Biochemist: The target is a ferritin-like domain-containing protein from Verrucomicrobiales, and the site is a mostly helical surface.

Target sequence: MKLDSYEKLLVHELKDLYSAEKQILKALPKLSEAANNPQLKRAFDNHREETKKHISRIEEVFNQLDFEPGGEHCSGAEGLIEEGEDMIALDGDENVKDAGLICAAQRVEHYEMAGYGNALFLATALGKDSIVEILRKTLEDEGKADRDLTHIAKQEILSSMAVA

Starting minibinder, 74 residues: GLEEFVRALDELADQAPLENPDDYIAVALQGQAILSSFLSANGVSPFEASEYWREIMAFQERIEERFLRARAAQ

The predicted pose of the binder on its target:
């Protein structure tokens, strides 16, 4: 695809996000299984369900744009997910490991927030109001998932370590 | 830190021309460049980074609203 317009750039960003979301969907059950804190497990399980919706939303956006969603591989997401899988494989203190899983998951969330933010301002500039509304829902989901992870870290994991 | 980041975003938003799509895109990109600069320079933990991401989302909503309002008035 030739990047000769902001619409093509939007399509490129969305193809990258589509690949990223599919990779994240496959990683979330592993994160949930590895997590020790019950609230952290629930956060990963809830985000797995949200990610399925995000994938469907991207497919709807491509239908409106009359472009195919696939054909790109997101190397950024792959690298971040691999680091998260390395964290899953490490042995150690349950609370320290949960903190590490949160850090790895938040890097993925921030990557997605950057990508959806890019797609959103491009769609806005292009006047694609229906697409903007769809993408805003996903960006809000990602922001909430990120804040939920911070809350779990502060209230459930770091507070238990501070007692020691 | 975060206060300086918010101030930089507010200054950008207050001074930015947001009436046409090219200017809106440029302002959005500059906001993300400011974010990248602060995250790189300050040794920010993922926990702290969440606050920066919340503020960049608020900034993006603010400039979007102004752009759409200006566009509707034309």
């Amino acid at each position: 695809m030739k990047l000769d317009s902001y619409e093509k750039l939007l399509v490129h960003e969305l193809k990258d996000l589509y690949s990223a979301e599919k990779q994240i969907l496959k990683a979330l059950p592993k994160l949930s299984e590895a997590a020790n804190n019950p609230q952290l497990k629930r956060a990963f399980d809830n985000h797995r369900e949200e990610t399925k919706k995000h994938i469907s939303r991207i497919e709807e956006v491509f239908n409106q744009l009359d472009f195919e969603p696939g054909g790109e591989h997101c190397s950024g997401a792959e690298g971040l997910i691999e680091e998260g899988e390395d964290m899953i494989a490490l042995d150690g203190d349950e609370n320290v490991k949960d903190a590490g899983l949160i850090c790895a998951a938040q890097r993925v969330e921030h990557y997605e927030m950057a990508g959806y933010g890019n797609a959103l301002f491009l769609a806005t500039a292009l006047g694609k109001d229906s697409i903007v509304e769809i993408l805003r829902k996903t960006l809000e989901d990602e922001g909430k998932a990120d804040r939920d992870l911070t809350h779990i870290a502060k209230q459930e994991i770091l507070s238990s370590m501070a007692v020691a | 830190g975060l206060e300086e980041f918010v101030r930089a975003l507010d200054e950008l938003a207050d001074q930015a021309p947001l009436e046409n799509p090219d200017d809106y895109i440029a302002v959005a990109l500059q906001g993300q460049a400011i974010l990248s600069s602060f995250l790189s320079a300050n040794g920010v933990s993922p926990f702290e980074a969440s606050e920066y991401w919340r503020e960049i989302m608020a900034f993006q909503e603010r400039i979007e609203e102004r752009f759409l309002r200006a566009r509707a008035a034309q």

How are its mutations judged?

Structural biologist: All structures and binding effects are computed rather than measured, with outcomes reflecting how a prediction model rates the interface. Each round mutates the reference, the best binder so far, and is compared with it.

Biochemist: What comes of Leu29 to Ala, Phe47 to Lys, Ala49 to Lys and Phe67 to Leu?

Structural biologist: Predicted binding is greatly reduced. Leu29 originally rests against target Phe121, and Phe67 against target Thr124 and Ala125. Shrinking both may cost nonpolar contact, but the variant cannot be placed reliably.

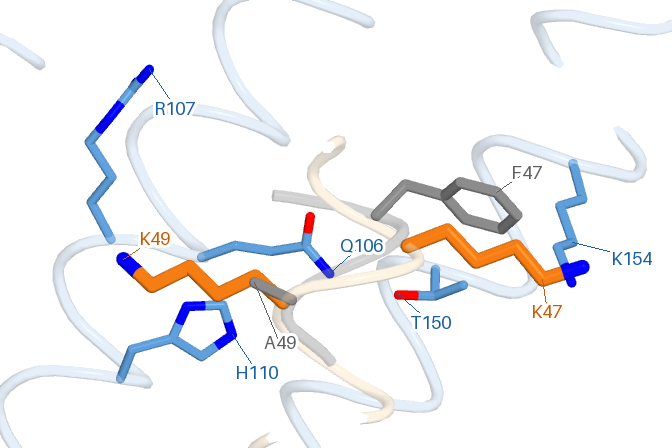
Phe47 to Lys and Ala49 to Lys, overlaid on the earlier pose near target Gln106, His110 and Thr150, with old side chains gray, new ones orange and target residues blue. Each close-up shows one of several predicted models, with close polar atoms joined by dashes; the description keeps to bonds found in a majority of the models.

Biochemist: And Ile25 to Tyr with Pro46 to Gln?

Structural biologist: That is predicted to bind worse. Tyr25 trades target Ala125 for Leu122, while binder Leu29 loses target Phe121, perhaps through crowding. Gln46 hydrogen-bonds to the target's Cys103 backbone but gives up proline's contact with target Arg107.

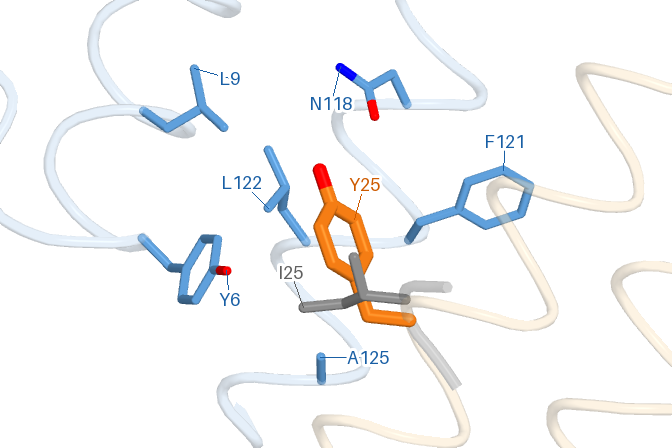
Ile25 to Tyr beside target Tyr6, Phe121, Leu122 and Ala125.

Biochemist: What about Gln32 to Asp and Ser50 to His?

Structural biologist: A weaker binder is expected. Ser50 hydrogen-bonds to target Gln106, Asp146 and Thr150; histidine keeps only Thr150, suggesting a small hydroxyl fits better. Position 32 only grazes the target either way.

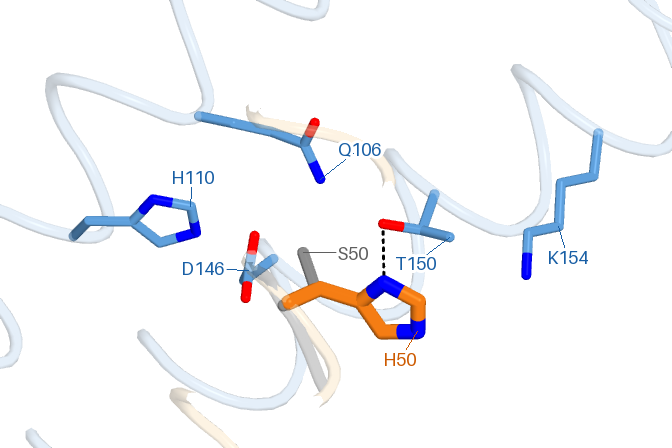
Ser50 to His among target Gln106, Asp146 and Thr150.

Biochemist: Next come Pro46 to Gly, Ser50 to Glu, Trp53 to Tyr and Glu64 to Ser.

Structural biologist: Predicted binding is reduced, with no dependable structure. In the reference, Trp53 covers target His110, Met113 and Ala114, and Glu64 forms a salt bridge with target Arg136. Smaller replacements may weaken these contacts, and Glu50 may repel target Asp146.

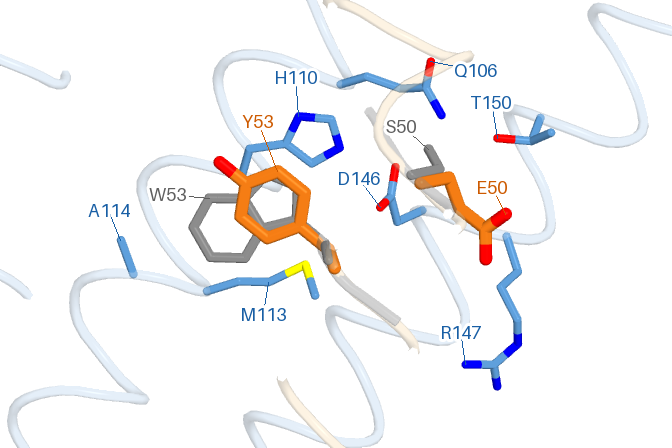
Ser50 to Glu and Trp53 to Tyr near target His110, Met113 and Asp146.

Biochemist: How do Phe47 to Leu and Glu64 to Asn fare?

Structural biologist: Predicted binding is essentially unchanged, so the reference stays. Leu47 settles against target Thr150, which phenylalanine only brushes. Asn64 replaces the salt bridge with hydrogen bonds to target Thr124 and Arg136. The mutations could be neutral or offset each other.

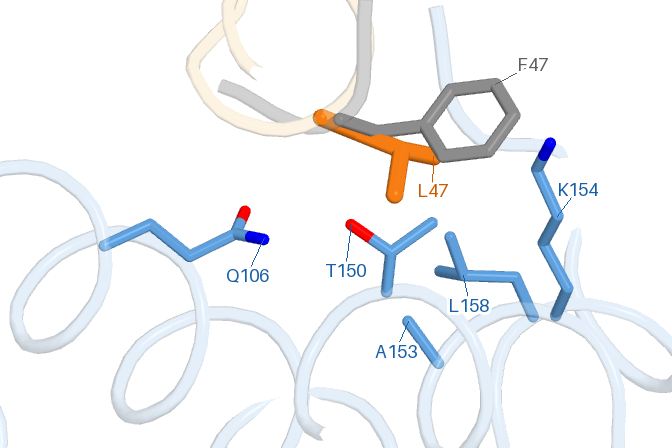
Phe47 to Leu near target Thr150 and Ala153.

Biochemist: And Pro21 to Ile, Gln32 to Ser, Phe47 to Val and Glu64 to Ser?

Structural biologist: This variant is far inferior by the score. Pro21 originally touches target Ala125, and Ser64 is probably too short to reach target Arg136. Without a trustworthy placement, the cause stays open.

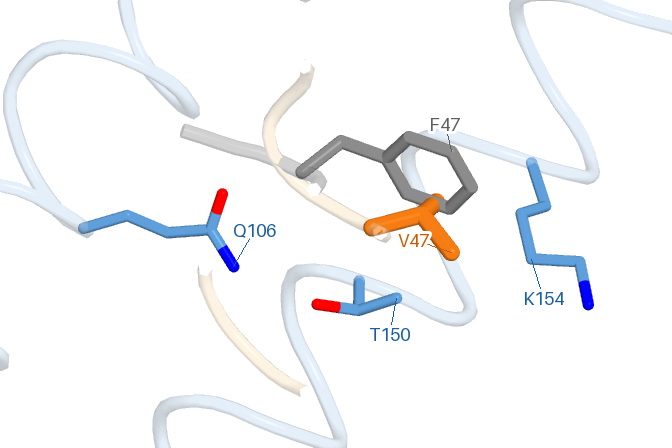
Phe47 to Val near target Gln106, Thr150 and Lys154.

Biochemist: What happens with Pro46 to Tyr and Trp53 to Ser?

Structural biologist: It is predicted to bind much more weakly, and its position is uncertain. Serine cannot supply tryptophan's broad surface, and tyrosine may fit poorly where proline meets target Cys103, Gln106 and Arg107.

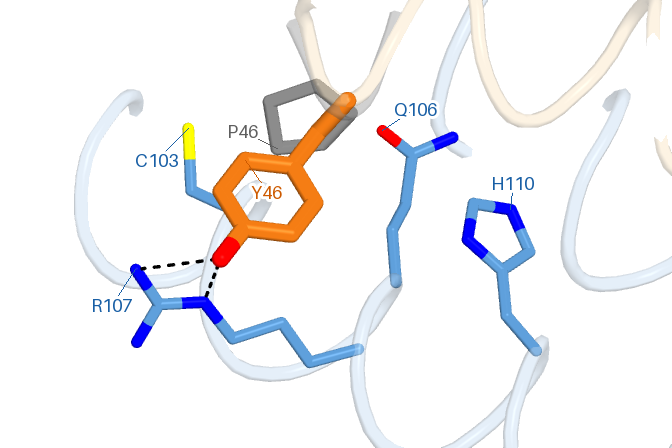
Pro46 to Tyr beside target Cys103, Gln106 and Arg107.

Biochemist: Now Pro21 to Ala, Ile25 to Val, Ala28 to Gln and Phe47 to Leu?

Structural biologist: This is predicted to bind better and becomes the reference. Leu47 lies against target Thr150 and Ala153, a plausible fit for an aliphatic side chain. Ala21 retains target Ala125, Gln28 retains target Phe121, and Val25 keeps only target Tyr6, to which binder Asp22 now hydrogen-bonds. Ser50 loses target Thr150, and Phe67 loses target Ala125. Leu47 brings no net gain when paired with Asn64, so credit belongs to the whole set.

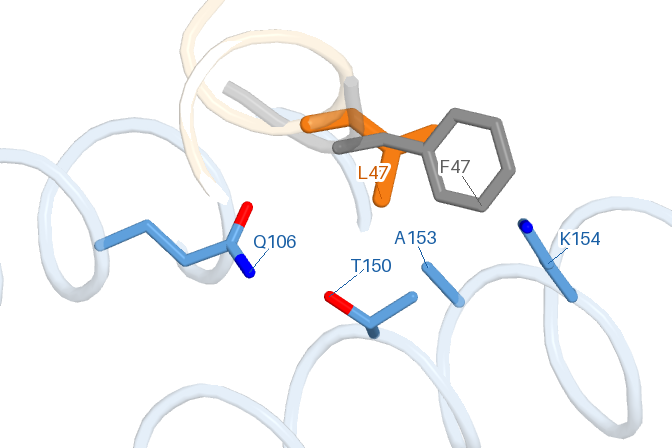
Phe47 to Leu with target Gln106, Thr150 and Ala153.

Biochemist: What about Gln60 to Gly and Phe67 to Gln?

Structural biologist: Predicted binding falls sharply, and no reliable complex emerges. Gln60 only skims target Gly117, but glycine could destabilize the binder's third helix. Gln67 may also lose the nonpolar contact with target Thr124.

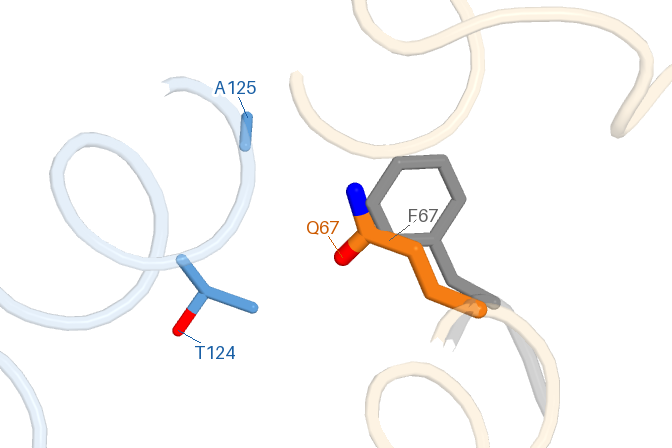
Phe67 to Gln near target Thr124 and Ala125.

Biochemist: And Pro46 to Gly, Leu47 to Glu, Trp53 to Phe and Arg54 to Glu?

Structural biologist: That is expected to be a much weaker binder. Gly46 loses target Cys103 and Arg107, Glu47 loses target Ala153, and Phe53 loses target Ala114. Glu47 and Glu54 form salt bridges with target Lys154 and Arg147 respectively, though Glu54 also approaches the target's acidic Asp146. The new charge pairs apparently cannot compensate.

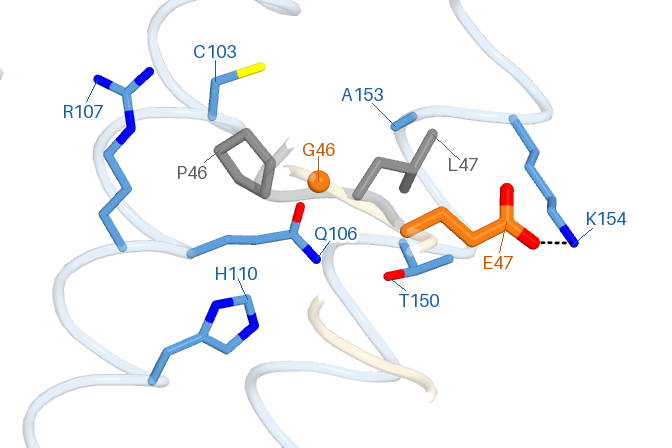
Leu47 to Glu and Pro46 to Gly near target Cys103, Arg107 and Lys154.

Biochemist: How about Ala49 to Gly with Leu68 to Trp?

Structural biologist: It is predicted to bind far worse. Leu68 sits against target Thr124, whereas tryptophan merely brushes target Asp129. Position 49 still grazes target His110. These modest shifts hardly explain the drop; glycine may also loosen the helix.

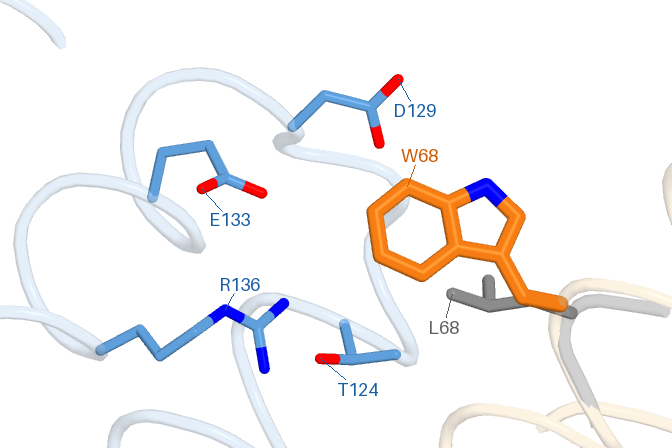
Leu68 to Trp near target Thr124 and Asp129.

Biochemist: What do Gln32 to Val and Glu64 to Phe do?

Structural biologist: They greatly reduce predicted binding, leaving the placement unresolved. In the reference, Gln32 hydrogen-bonds to target Asn118 and Glu64 pairs with target Arg136. Nonpolar side chains can reproduce neither interaction.

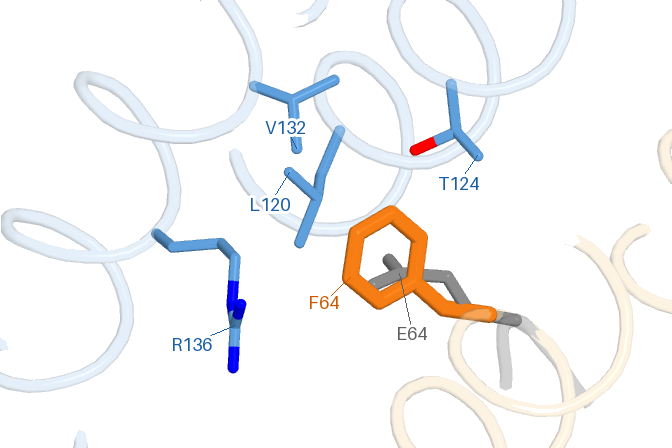
Glu64 to Phe among target Leu120, Thr124 and Arg136.

Biochemist: And Leu47 to Asp with Glu64 to Arg?

Structural biologist: The pair is far inferior by the score. Arg64 puts positive charge beside target Arg136, a likely repulsion, although binder Glu61 now pairs with that residue. Asp47 exchanges target Thr150 and Ala153 for a salt bridge to Lys154, and binder Pro46 loses target Cys103 and Arg107.

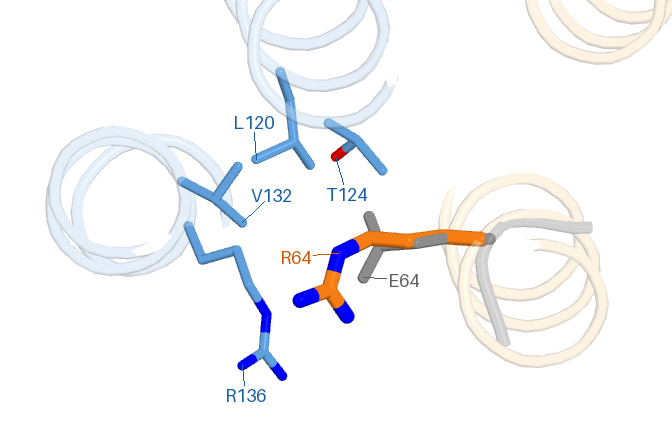
Glu64 to Arg beside target Thr124 and Arg136.

Biochemist: What about Glu19 to Arg and Gln32 to Asn?

Structural biologist: Predicted binding is improved, and both carry forward. Asn32 keeps the hydrogen bond to target Asn118 with a shorter side chain, possibly cheaper to immobilize. Leu47 gains a backbone hydrogen bond to target Gln106. Arg19, in a loop, makes no lasting contact, but its contribution cannot be excluded.

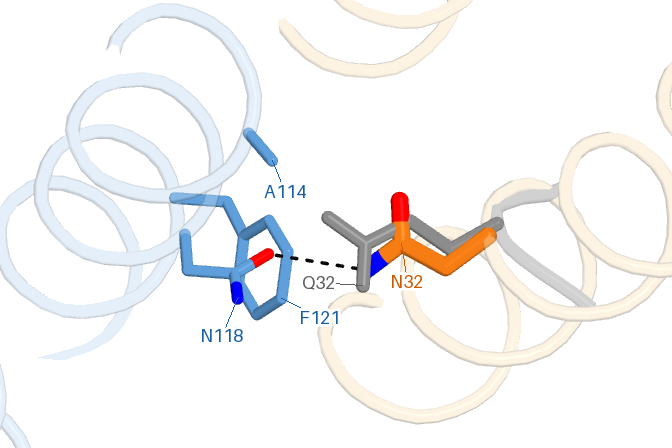
Gln32 to Asn near target Ala114, Asn118 and Phe121.

Biochemist: And Gly43 to Asp with Ala70 to Ile?

Structural biologist: This is predicted to bind more tightly and becomes the reference. Neither loop position 43 nor helical position 70 steadily touches the target, before or after, so the effect is presumably indirect. Binder Arg71 gains a hydrogen bond to the target's Thr124 backbone, while binder Leu68 loses contact with that residue.

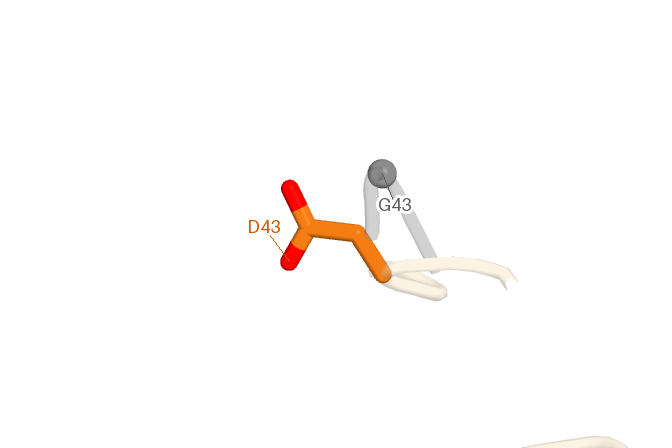
Gly43 to Asp, with no target residue close enough to draw.

Biochemist: How do Ser40 to Ala and Ile56 to Arg compare?

Structural biologist: They are about level by the score and are not kept. Position 40 stays out of contact, and Arg56 just reaches target Phe121. Binder Gln60 gains target Gly117 and Phe121, while binder Met57 loses target Met113 and Gly143, perhaps an even trade.

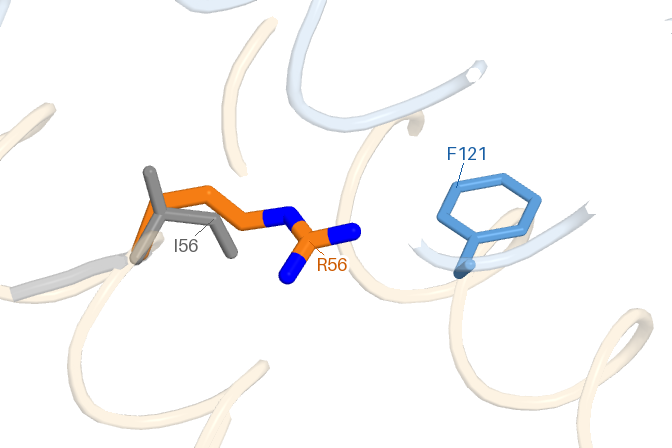
Ile56 to Arg near target Phe121.

Biochemist: Next are Gln28 to Tyr, Ala49 to Arg, Ser50 to Asp and Arg71 to Val.

Structural biologist: A much weaker binder is expected, with no credible placement. Asp50 could repel target Asp146 and disrupt serine's bonds to target Gln106 and His110. Valine cannot replace Arg71's hydrogen bond or its salt bridge to target Asp129. Added bulk at 28 and 49 might also interfere.

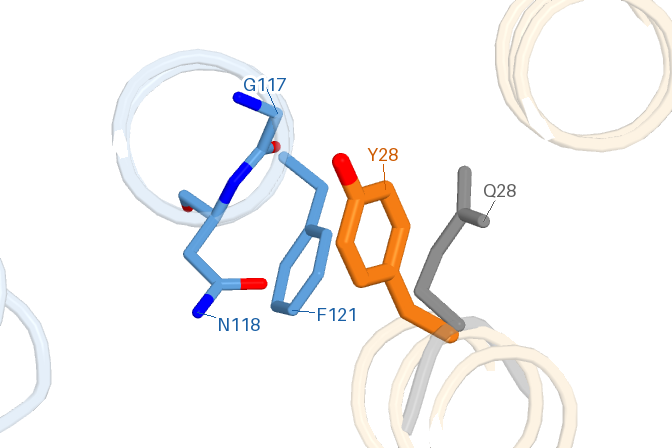
Gln28 to Tyr, overlaid on the earlier pose near target Gly117, Asn118 and Phe121.

Biochemist: What of Gln28 to Glu and Trp53 to Phe?

Structural biologist: That is predicted to bind worse. Glu28 still meets target Phe121, but places a charge against a nonpolar ring. Phe53 again misses target Ala114, suggesting the larger ring fits better. Leu47's backbone hydrogen bond and Met57's contact with target Gly143 also disappear.

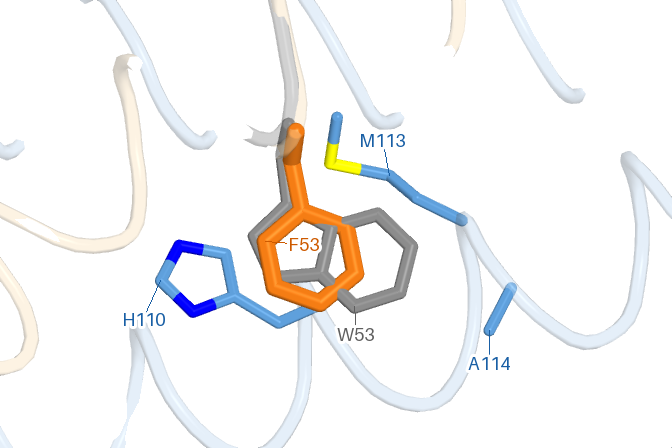
Trp53 to Phe beside target His110, Met113 and Ala114.

Biochemist: And Asp23 to Glu with Ile63 to Val?

Structural biologist: Predicted binding is about the same, so the reference stands. Both are conservative changes at positions without persistent target contact, although binder Glu64 now also touches target Thr124.

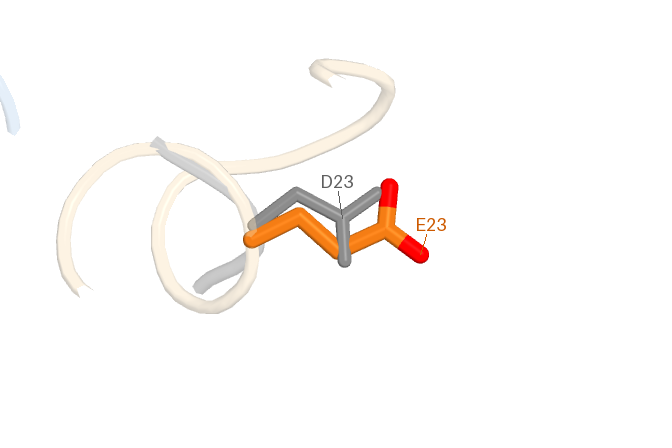
Asp23 to Glu, with no target residue near enough to show.

Biochemist: Which design is best overall?

Structural biologist: The one carrying Glu19 to Arg, Pro21 to Ala, Ile25 to Val, Ala28 to Gln, Gln32 to Asn, Gly43 to Asp, Phe47 to Leu and Ala70 to Ile. It is predicted to bind far better than the start, with a confidently modelled interface.

Its sequence: GLEEFVRALDELADQAPLRNADDYVAVQLQGNAILSSFLSANDVSPLEASEYWREIMAFQERIEERFLRIRAAQ

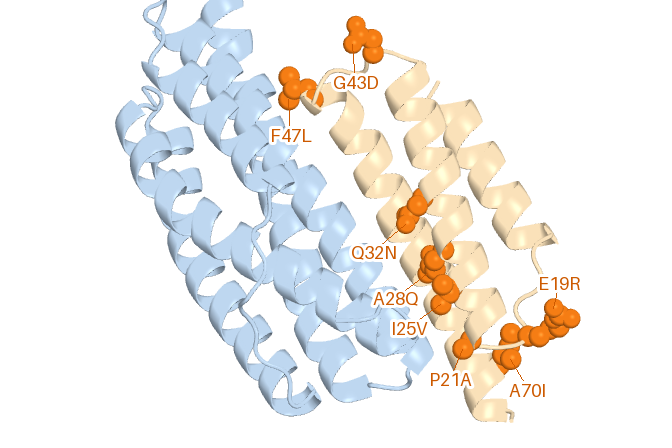
The whole final complex, with the target pale blue, the binder pale orange and side chains differing from the start as orange spheres.

Biochemist: So what does this target want from a binder?

Structural biologist: Every round combines mutations, so individual preferences are inferences. On the binder's second helix, the predictions favor Ala21, Tyr24, Val25, Leu29 and an uncharged Gln28 covering target Tyr6, Phe121 and Ala125. Alongside, Asp22 bonds to target Tyr6, and a neutral amide at 32 to target Asn118.

On the third helix, they favor proline at 46, leucine at 47, a small hydroxyl at 50, and tryptophan at 53 with methionine at 57 over target Met113. Farther along, they favor phenylalanine at 67, arginine at 71 facing target Asp129, and glutamate, or possibly asparagine, at 64 facing target Arg136.

They disfavor bulk or negative charge at 50, smaller side chains at 53, positive or nonpolar residues at 64, glycine within this helix, and trading the nonpolar fit at 47 for a salt bridge.